Tuning a nanobody against amoebiasin-2

The starting design is a nanobody (VHH) modelled with all three of its CDR loops against amoebiasin-2, a protein from Entamoeba.

Target sequence: MKQFIFFALLCTSTYAAIHILTEKEDHATLHISFNDLIKIQLRTNPSTGYAWNIEYPTDTFSLSQDTIKAEPHPSGMVGFPSIREIQLKPLKVGTTTIKLGYSRPWEKGKEPLRSLTYSVVIR

Starting nanobody: QLQLVESGGGLVQAGGSMRLSCAASGSFTGYWDGWHRQAPGKQRELVAAIFLEATFYDDSVKGRFTISRDNTKNTVYLQMNSLKVEDTAVYYCARSRLSTGGKAYWGQGTQVTVSS

The predicted pose of the binder on its target:
């Protein structure tokens, strides 16, 4: 009976999970569902001019959030790290790579101080 | 839409001062800001930049120019002191995304002319 098979396929649930990536997940492979979200959480120092520059395929992900939040710290301390949080939403299934480089954006052609790579499998 | 509008340019005598303003619409999180200039027959060059608490100045303007930002007005400023004839150029503000797949948004430019 073809119509009973069609009814069962329409019962698949929509489940959204949030996958956190930090410096610890460098070179890891992340497996996600199409409806999941990726949050990249990285330390940055607001006084140094260094920033994480993100490279991702724009046909594969949309950037849905980009925020910077100060971490709690003792009063009067300067140069204390902040957390940059970047959220990506999948646009298609497949295997792809997200790369980040830590550099001063006005220092063009210079090698990044730090680099991160995430491999992502989207099903 | 992110739009940038420069103001404050004009004619000034050498040794004088001028302040440029760049009013932006849209987000400043995940971006860095800069003032660029282009003299006739020359390439556009970055003269000052700001990201969070950090600033950069080209050697040719260091000690004379000051970049600043008012986050409540979403406005970037360039205070130009001790102006020289060599500072004559069209000045552009730019807001650039921290992504290699992103883009920079440019103002229309404002003429600064320094006469001797």
């Amino acid at each position: 009976m073809k119509q009973f098979i069609f009814f069962a396929l329409l019962c698949t649930s929509t489940y959204a999970a949030i996958h956190i990536l930090t410096e610890k997940e460098d070179h890891a492979t992340l497996h996600i569902s199409f409806n999941d979200l990726i949050k990249i959480q990285l330390r940055t120092n607001p006084s140094t001019g260094y920033a994480w520059n993100i490279e991702y395929p724009t046909d594969t992900f949309s950037l849905s959030q980009d925020t910077i939040k100060a971490e709690p710290h003792p009063s009067g301390m300067v140069g204390f790290p902040s957390i940059r949080e970047i959220q990506l939403k999948p646009l298609k299934v497949g295997t792809t790579t997200i790369k980040l480089g830590y550099s001063r954006p006005w220092e063009k052609g210079k090698e990044p101080l730090r680099s991160l790579t995430y491999s992502v499998v989207i099903r | 839409q992110l739009q940038l509008v420069e103001s404050g340019g004009g004619l000034v005598q050498a040794g004088g001062s001028m302040r440029l303003s760049c009013a932006a619409s849209g987000s400043f999180t995940g971006y860095w800001d800069g003032w660029h200039r282009q003299a006739p027959g020359k390439q556009r060059e970055l003269v000052a930049a700001i990201f969070l608490e950090a600033t950069f100045y080209d050697d040719s303007v260091k000690g004379r120019f000051t970049i600043s930002r008012d986050n409540t007005k979403n406005t970037v400023y360039l205070q130009m002191n001790s102006l020289k004839v060599e500072d004559t150029a069209v000045y552009y503000c730019a807001r650039s995304r921290l992504s290699t797949g992103g883009k920079a948004y440019w103002g229309q430019g404002t003429q600064v002319t320094v006469s001797s």

Residues are numbered sequentially along each chain, not by an antibody scheme. The binder's W32 in CDR1 joins A49, F51 and F56 in CDR2 around target W106, while binder residues 52 to 54 follow the target loop from P46 to T48. In CDR3, L98, S99 and T100 hydrogen-bond to the target strand carrying N53 and I54. Nothing here is measured: the structures are computed, and so is the effect of each mutation.

Trial 1. E53V+T55I ranks lower than the starting design. In CDR2, E53 lies against target P46 and S47 and shares a backbone hydrogen bond with P46, whereas valine keeps only the S47 contact. Isoleucine gives up T55's faint touch on target W106. The bond between binder L98 and target I54 also goes, suggesting a disturbance that reaches CDR3.

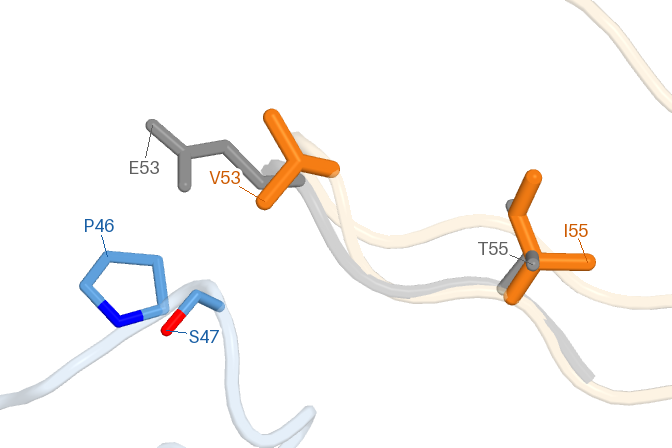
E53V+T55I beside target P46 and S47, with old side chains in gray, new ones in orange and target residues in blue. Dashes in these pictures mark polar contacts in a single prediction; the text counts only contacts that most of the models share.

Trial 2. F51M+T100I is predicted to destabilize the complex sharply. The F51 ring spans target G49, A51 and W106, but methionine holds only A51. In CDR3, isoleucine merely grazes the strand where T100 had a backbone bond to target I54. Either loss could explain the drop.

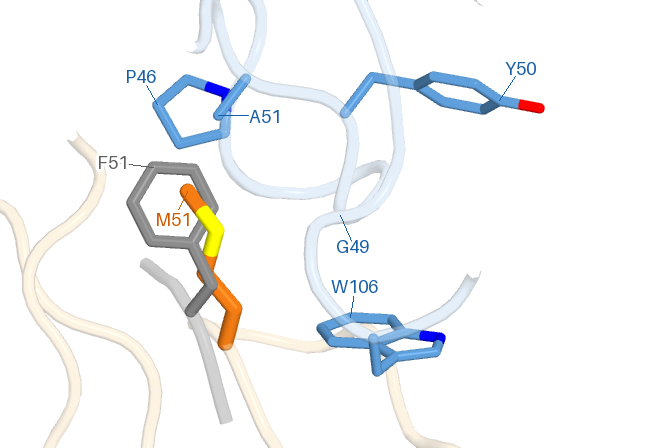
F51M among target P46, G49, Y50, A51 and W106.

Trial 3. With G30A+S99T, the design ranks lower. Alanine gives CDR1 a methyl group against target I68 and R84, where glycine offered little. Threonine keeps S99's backbone bond to target N53 and adds contact with I54. Binder T29 leaves target T67, but the contacts mostly grow and do not readily explain the result.

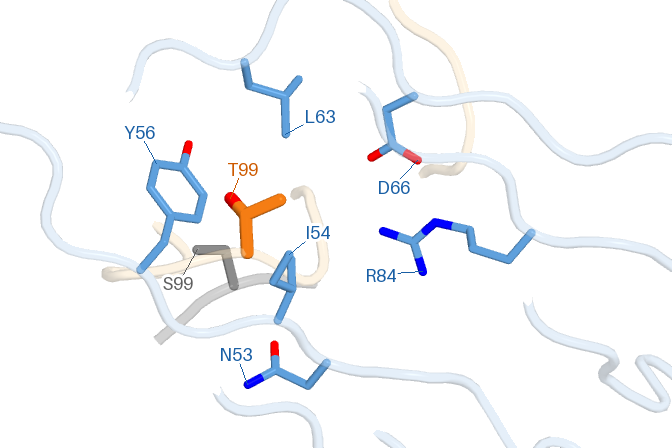
S99T with target N53, I54, Y56 and nearby residues.

Trial 4. L98Y+S99W ranks far lower. Tyrosine hydrogen-bonds to the backbone of target A51, but lacks leucine's contact with target R84 and its backbone bond to I54. Tryptophan only skims the surface, without serine's bond to target N53. Binder T100 loses its bond too, so the bulky pair may be prying CDR3 off the strand.

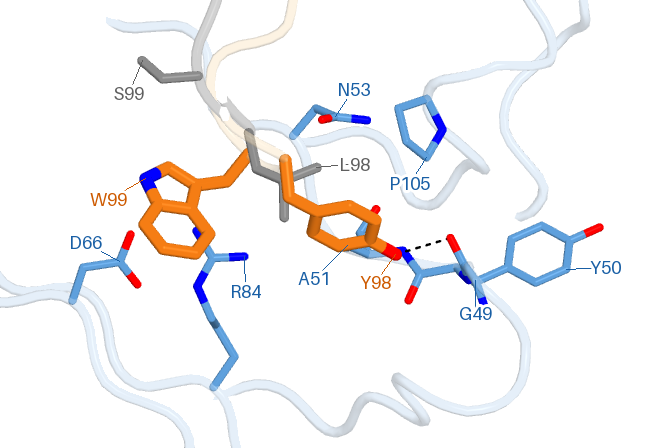
L98Y+S99W near target A51, N53, R84 and P105, with the old binder laid onto the new pose.

Trial 5. A large destabilization is predicted for E53W+T55M. E53 had bonded to the backbone of target P46, and T55 had brushed target W106. The mutant cannot be placed reliably on the target, so there are no new contacts to interpret.

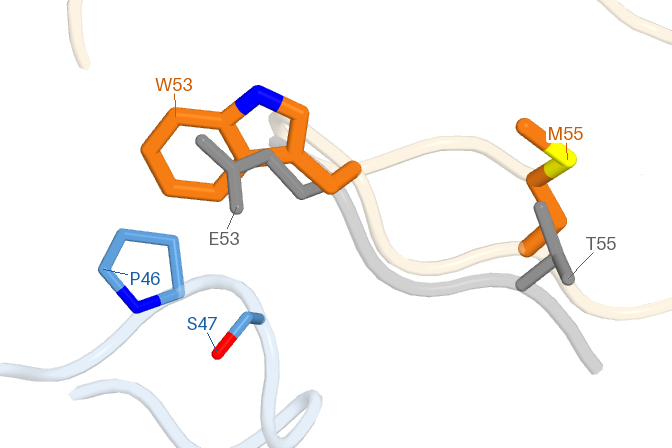
E53W+T55M with target P46 and S47.

Trial 6. G30Y+A54L also ranks far lower. G30 sat loosely by target D66 and R84, and A54 rested against target T48. Both replacements are much larger, making crowding plausible, but the new pose is too uncertain to show it.

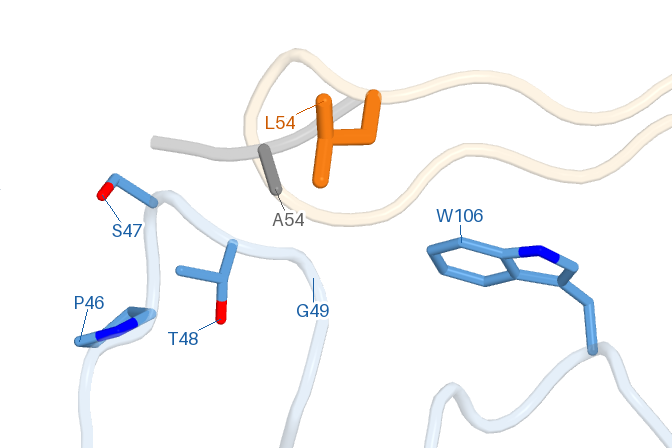
A54L with the target's P46 to G49 loop and W106.

Trial 7. F56P+S99T falls far down the ranking. The original residues contact target W106 and N53, respectively, and the mutant has no dependable placement. Proline removes an aromatic partner for target W106 and restricts the backbone, though S99T may share the blame. The starting design is still the running best.

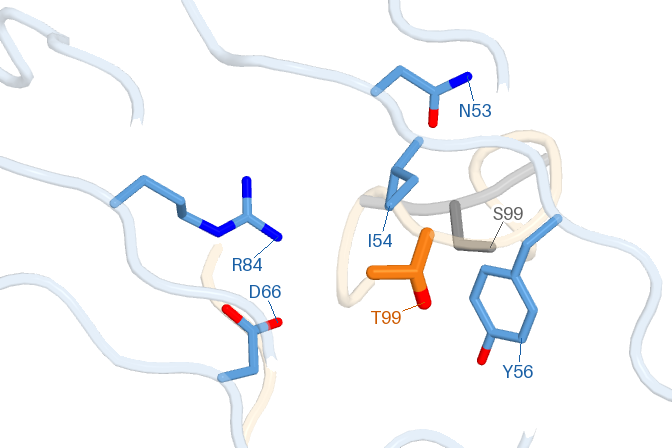
S99T alongside target N53, I54, Y56, D66 and R84.

Trial 8. T29P+G30V is predicted to stabilize the complex. Position 29 shifts from target T67 to D66, and valine settles against target D66, T67, I68 and R84, a patch that glycine hardly reached. Filling that space, perhaps with a stiffer CDR1, seems to outweigh the loss of binder E53's bond to target P46. Both mutations carry forward into the new running best.

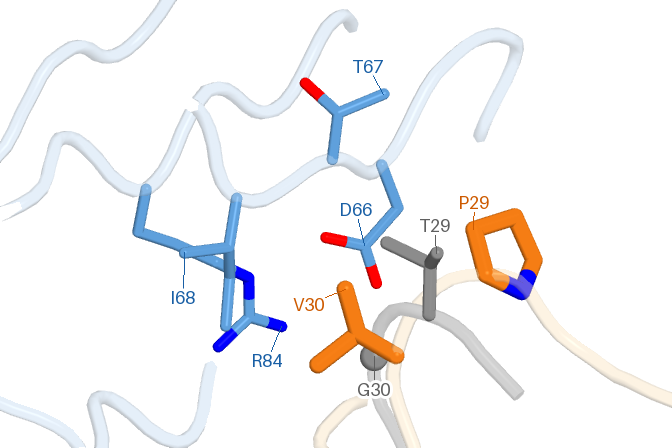
T29P+G30V beside target D66, T67, I68 and R84.

Trial 9. P29G+L52R ranks about level with the running best. Glycine retains only a trace of proline's contact with target D66, while arginine keeps leucine's contact with target P46 and extends to I68. The loss and gain may cancel, and neither mutation is kept.

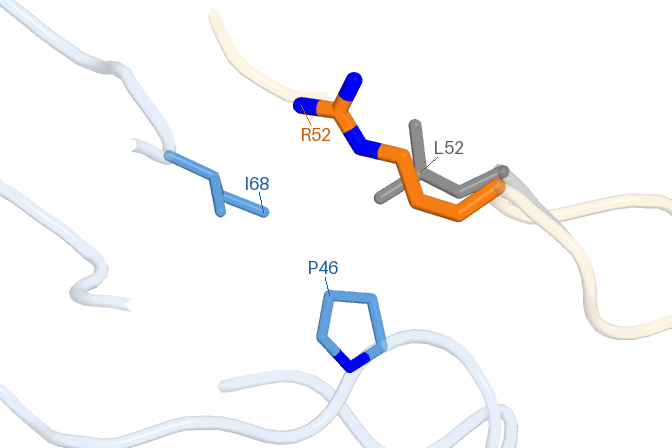
L52R with target P46 and I68.

Trial 10. V30H+W32I is predicted to be strongly destabilizing. Histidine covers the same patch as valine and adds hydrogen bonding to target D66. Isoleucine, however, reaches only target P105, where W32 also met W106, and binder A49 loses W106 as well. The loosened grip on that tryptophan is the likelier cause.

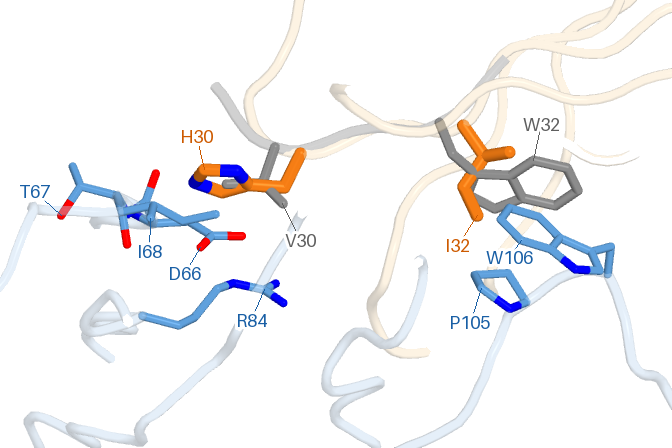
V30H+W32I with target D66 to I68, R84, P105 and W106.

Trial 11. E53S+L98W leaves the ranking essentially unchanged. Where glutamate only leaned on target S47, serine hydrogen-bonds to the backbone of both P46 and S47. Tryptophan spreads over target A51, N53 and S103 to P105, but lacks leucine's backbone bond to I54. Binder V30 and W32 also lose contacts, which may offset the gains, and the pair is not kept.

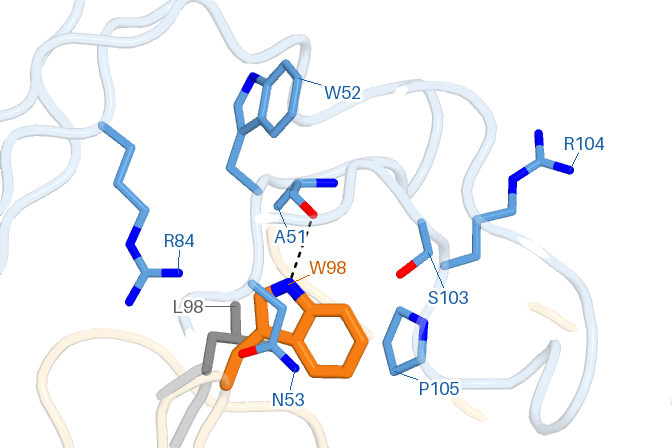
L98W among target A51, N53, R84 and S103 to P105.

Trial 12. P29R+A49I ranks lower. Arginine trades proline's contact with target D66 for one with L63, and isoleucine meets target W106 just as alanine did. Neighboring CDR2 contacts rearrange, hinting that the extra bulk at position 49 nudges the loop.

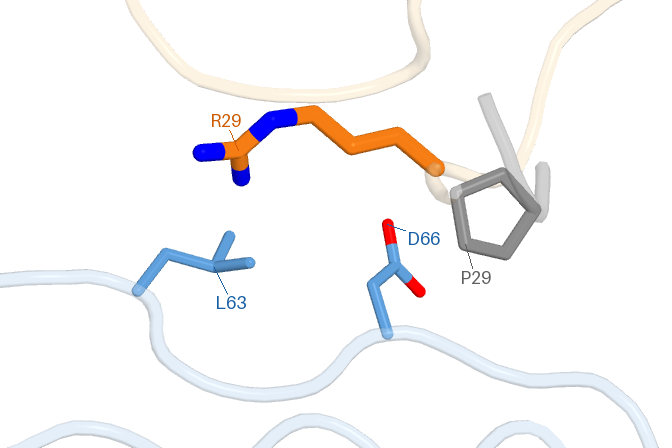
P29R with target L63 and D66.

Trial 13. The prediction for F51M+L98F is a less stable complex. Methionine keeps F51's partners and adds target Y50, while phenylalanine keeps L98's backbone bonds and adds target A51 and N53. The visible cost lies elsewhere, as binder W32 parts from target W106, which may matter more than the additions.

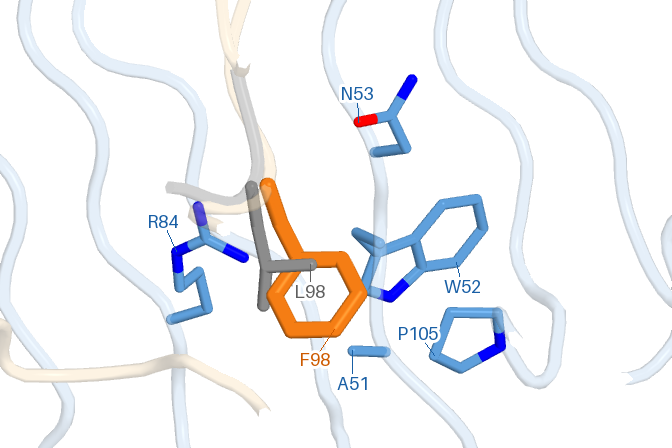
L98F near target A51, W52, N53, R84 and P105.

Trial 14. A49L+A54L ranks far lower. L49 stays against target W106, and L54 joins it there, whereas A54 lightly bordered both W106 and the P46 to G49 loop. Binder F51 and E53 lose their hold on that target loop, suggesting that the leucines wedge CDR2 away from it.

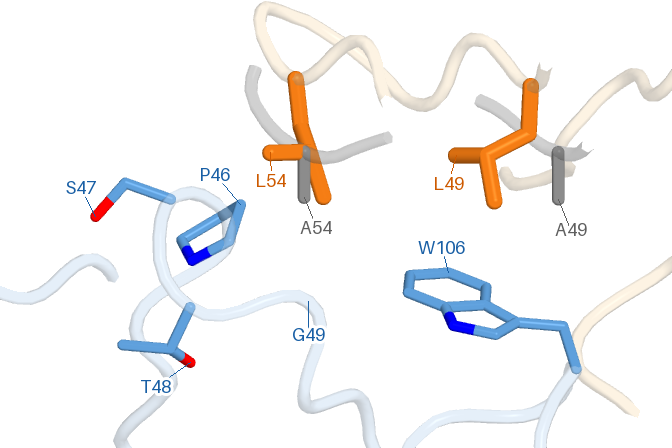
A49L+A54L with target W106 and the P46 to G49 loop.

Trial 15. V30R+L52W is predicted to destabilize the complex. Arginine covers most of valine's patch but misses target T67, and it brings a positive charge near target R84. Tryptophan adds target I68 to leucine's contact with P46. Farther away, binder L98 loses its backbone bond to target I54, which may contribute.

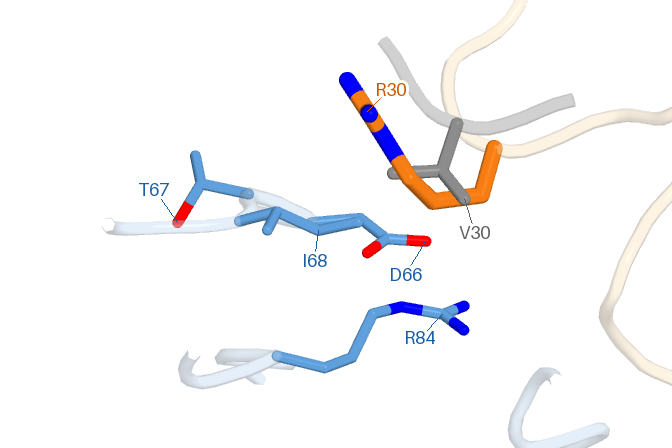
V30R beside target D66, T67, I68 and R84.

Trial 16. F28L+F51Y ranks higher. Position 28 in CDR1 has no consistent target contact before or after. Tyrosine keeps an aromatic ring against target G49, A51 and W106, though it gives up P46. Around it, binder E53 regains its backbone bond to target P46, binder L52 returns to target I68, and binder P29 reaches target L63. The benefit seems to be a better overall seating, which cannot be assigned to either mutation alone. Both join the running best.

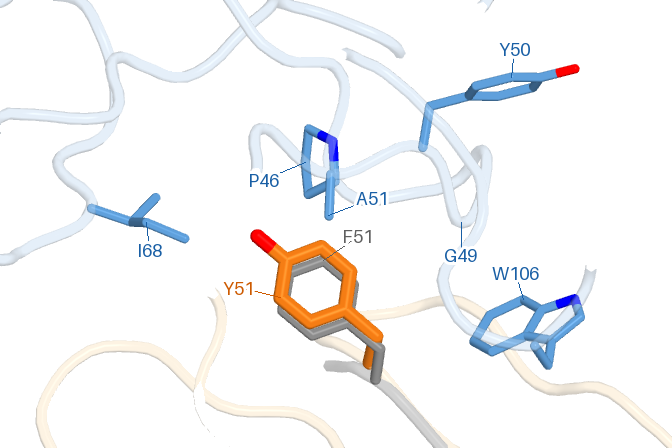
F51Y among target P46, G49, Y50, A51, I68 and W106.

Trial 17. A49V+G101Y ranks lower. Valine, like alanine, touches target W106. In CDR3, tyrosine lies across target Y56, T58 and L63, but glycine's backbone bond to target E55 disappears, as does binder T100's hold on target Y56. The ring may displace more useful interactions than it supplies.

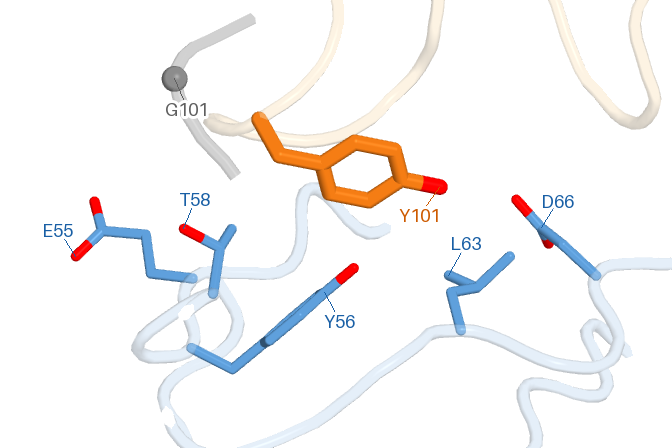
G101Y with target E55, Y56, T58, L63 and D66.

The overall best is the design from trial 16, carrying F28L+T29P+G30V+F51Y. It ranks far higher than the start and its interface is predicted with confidence, though whether it really binds is unknown.

Final nanobody: QLQLVESGGGLVQAGGSMRLSCAASGSLPVYWDGWHRQAPGKQRELVAAIYLEATFYDDSVKGRFTISRDNTKNTVYLQMNSLKVEDTAVYYCARSRLSTGGKAYWGQGTQVTVSS

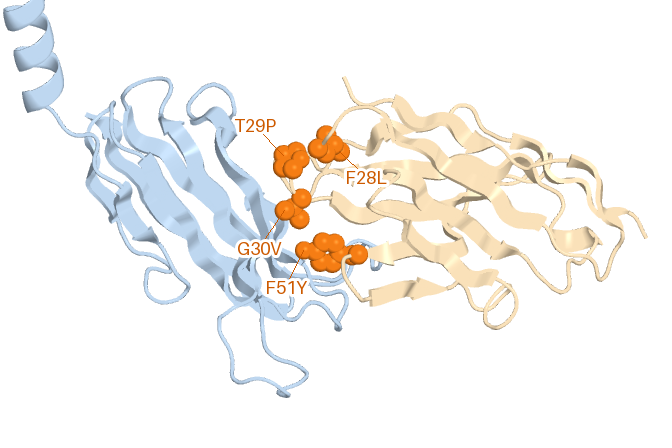
The whole final complex, with the target in pale blue, the binder in pale orange and the side chains that differ from the start as orange spheres.

What does this target want from a binder? Every trial changes a pair of residues, so preferences at single positions are inferences. Around target W106, the predictions favor aromatic side chains at binder positions 32, 51 and 56, with a small alanine at 49. At the target patch formed by D66 to I68 and R84, they favor a compact, nonpolar valine at binder position 30, preceded by proline. They also favor a CDR3 that can hydrogen-bond through its backbone along target N53 to E55, with leucine at 98 followed by the small S99, T100 and G101.

There appears to be some latitude, since L52R, E53S and L98W each occur in a design that holds its rank. The predictions argue against enlarging binder A49, A54 or S99, or giving up the rings at 32, 51 or 56, as every design that does so ranks lower. A larger side chain often gains contacts of its own while its neighbors lose theirs, so judge each mutation across the whole interface.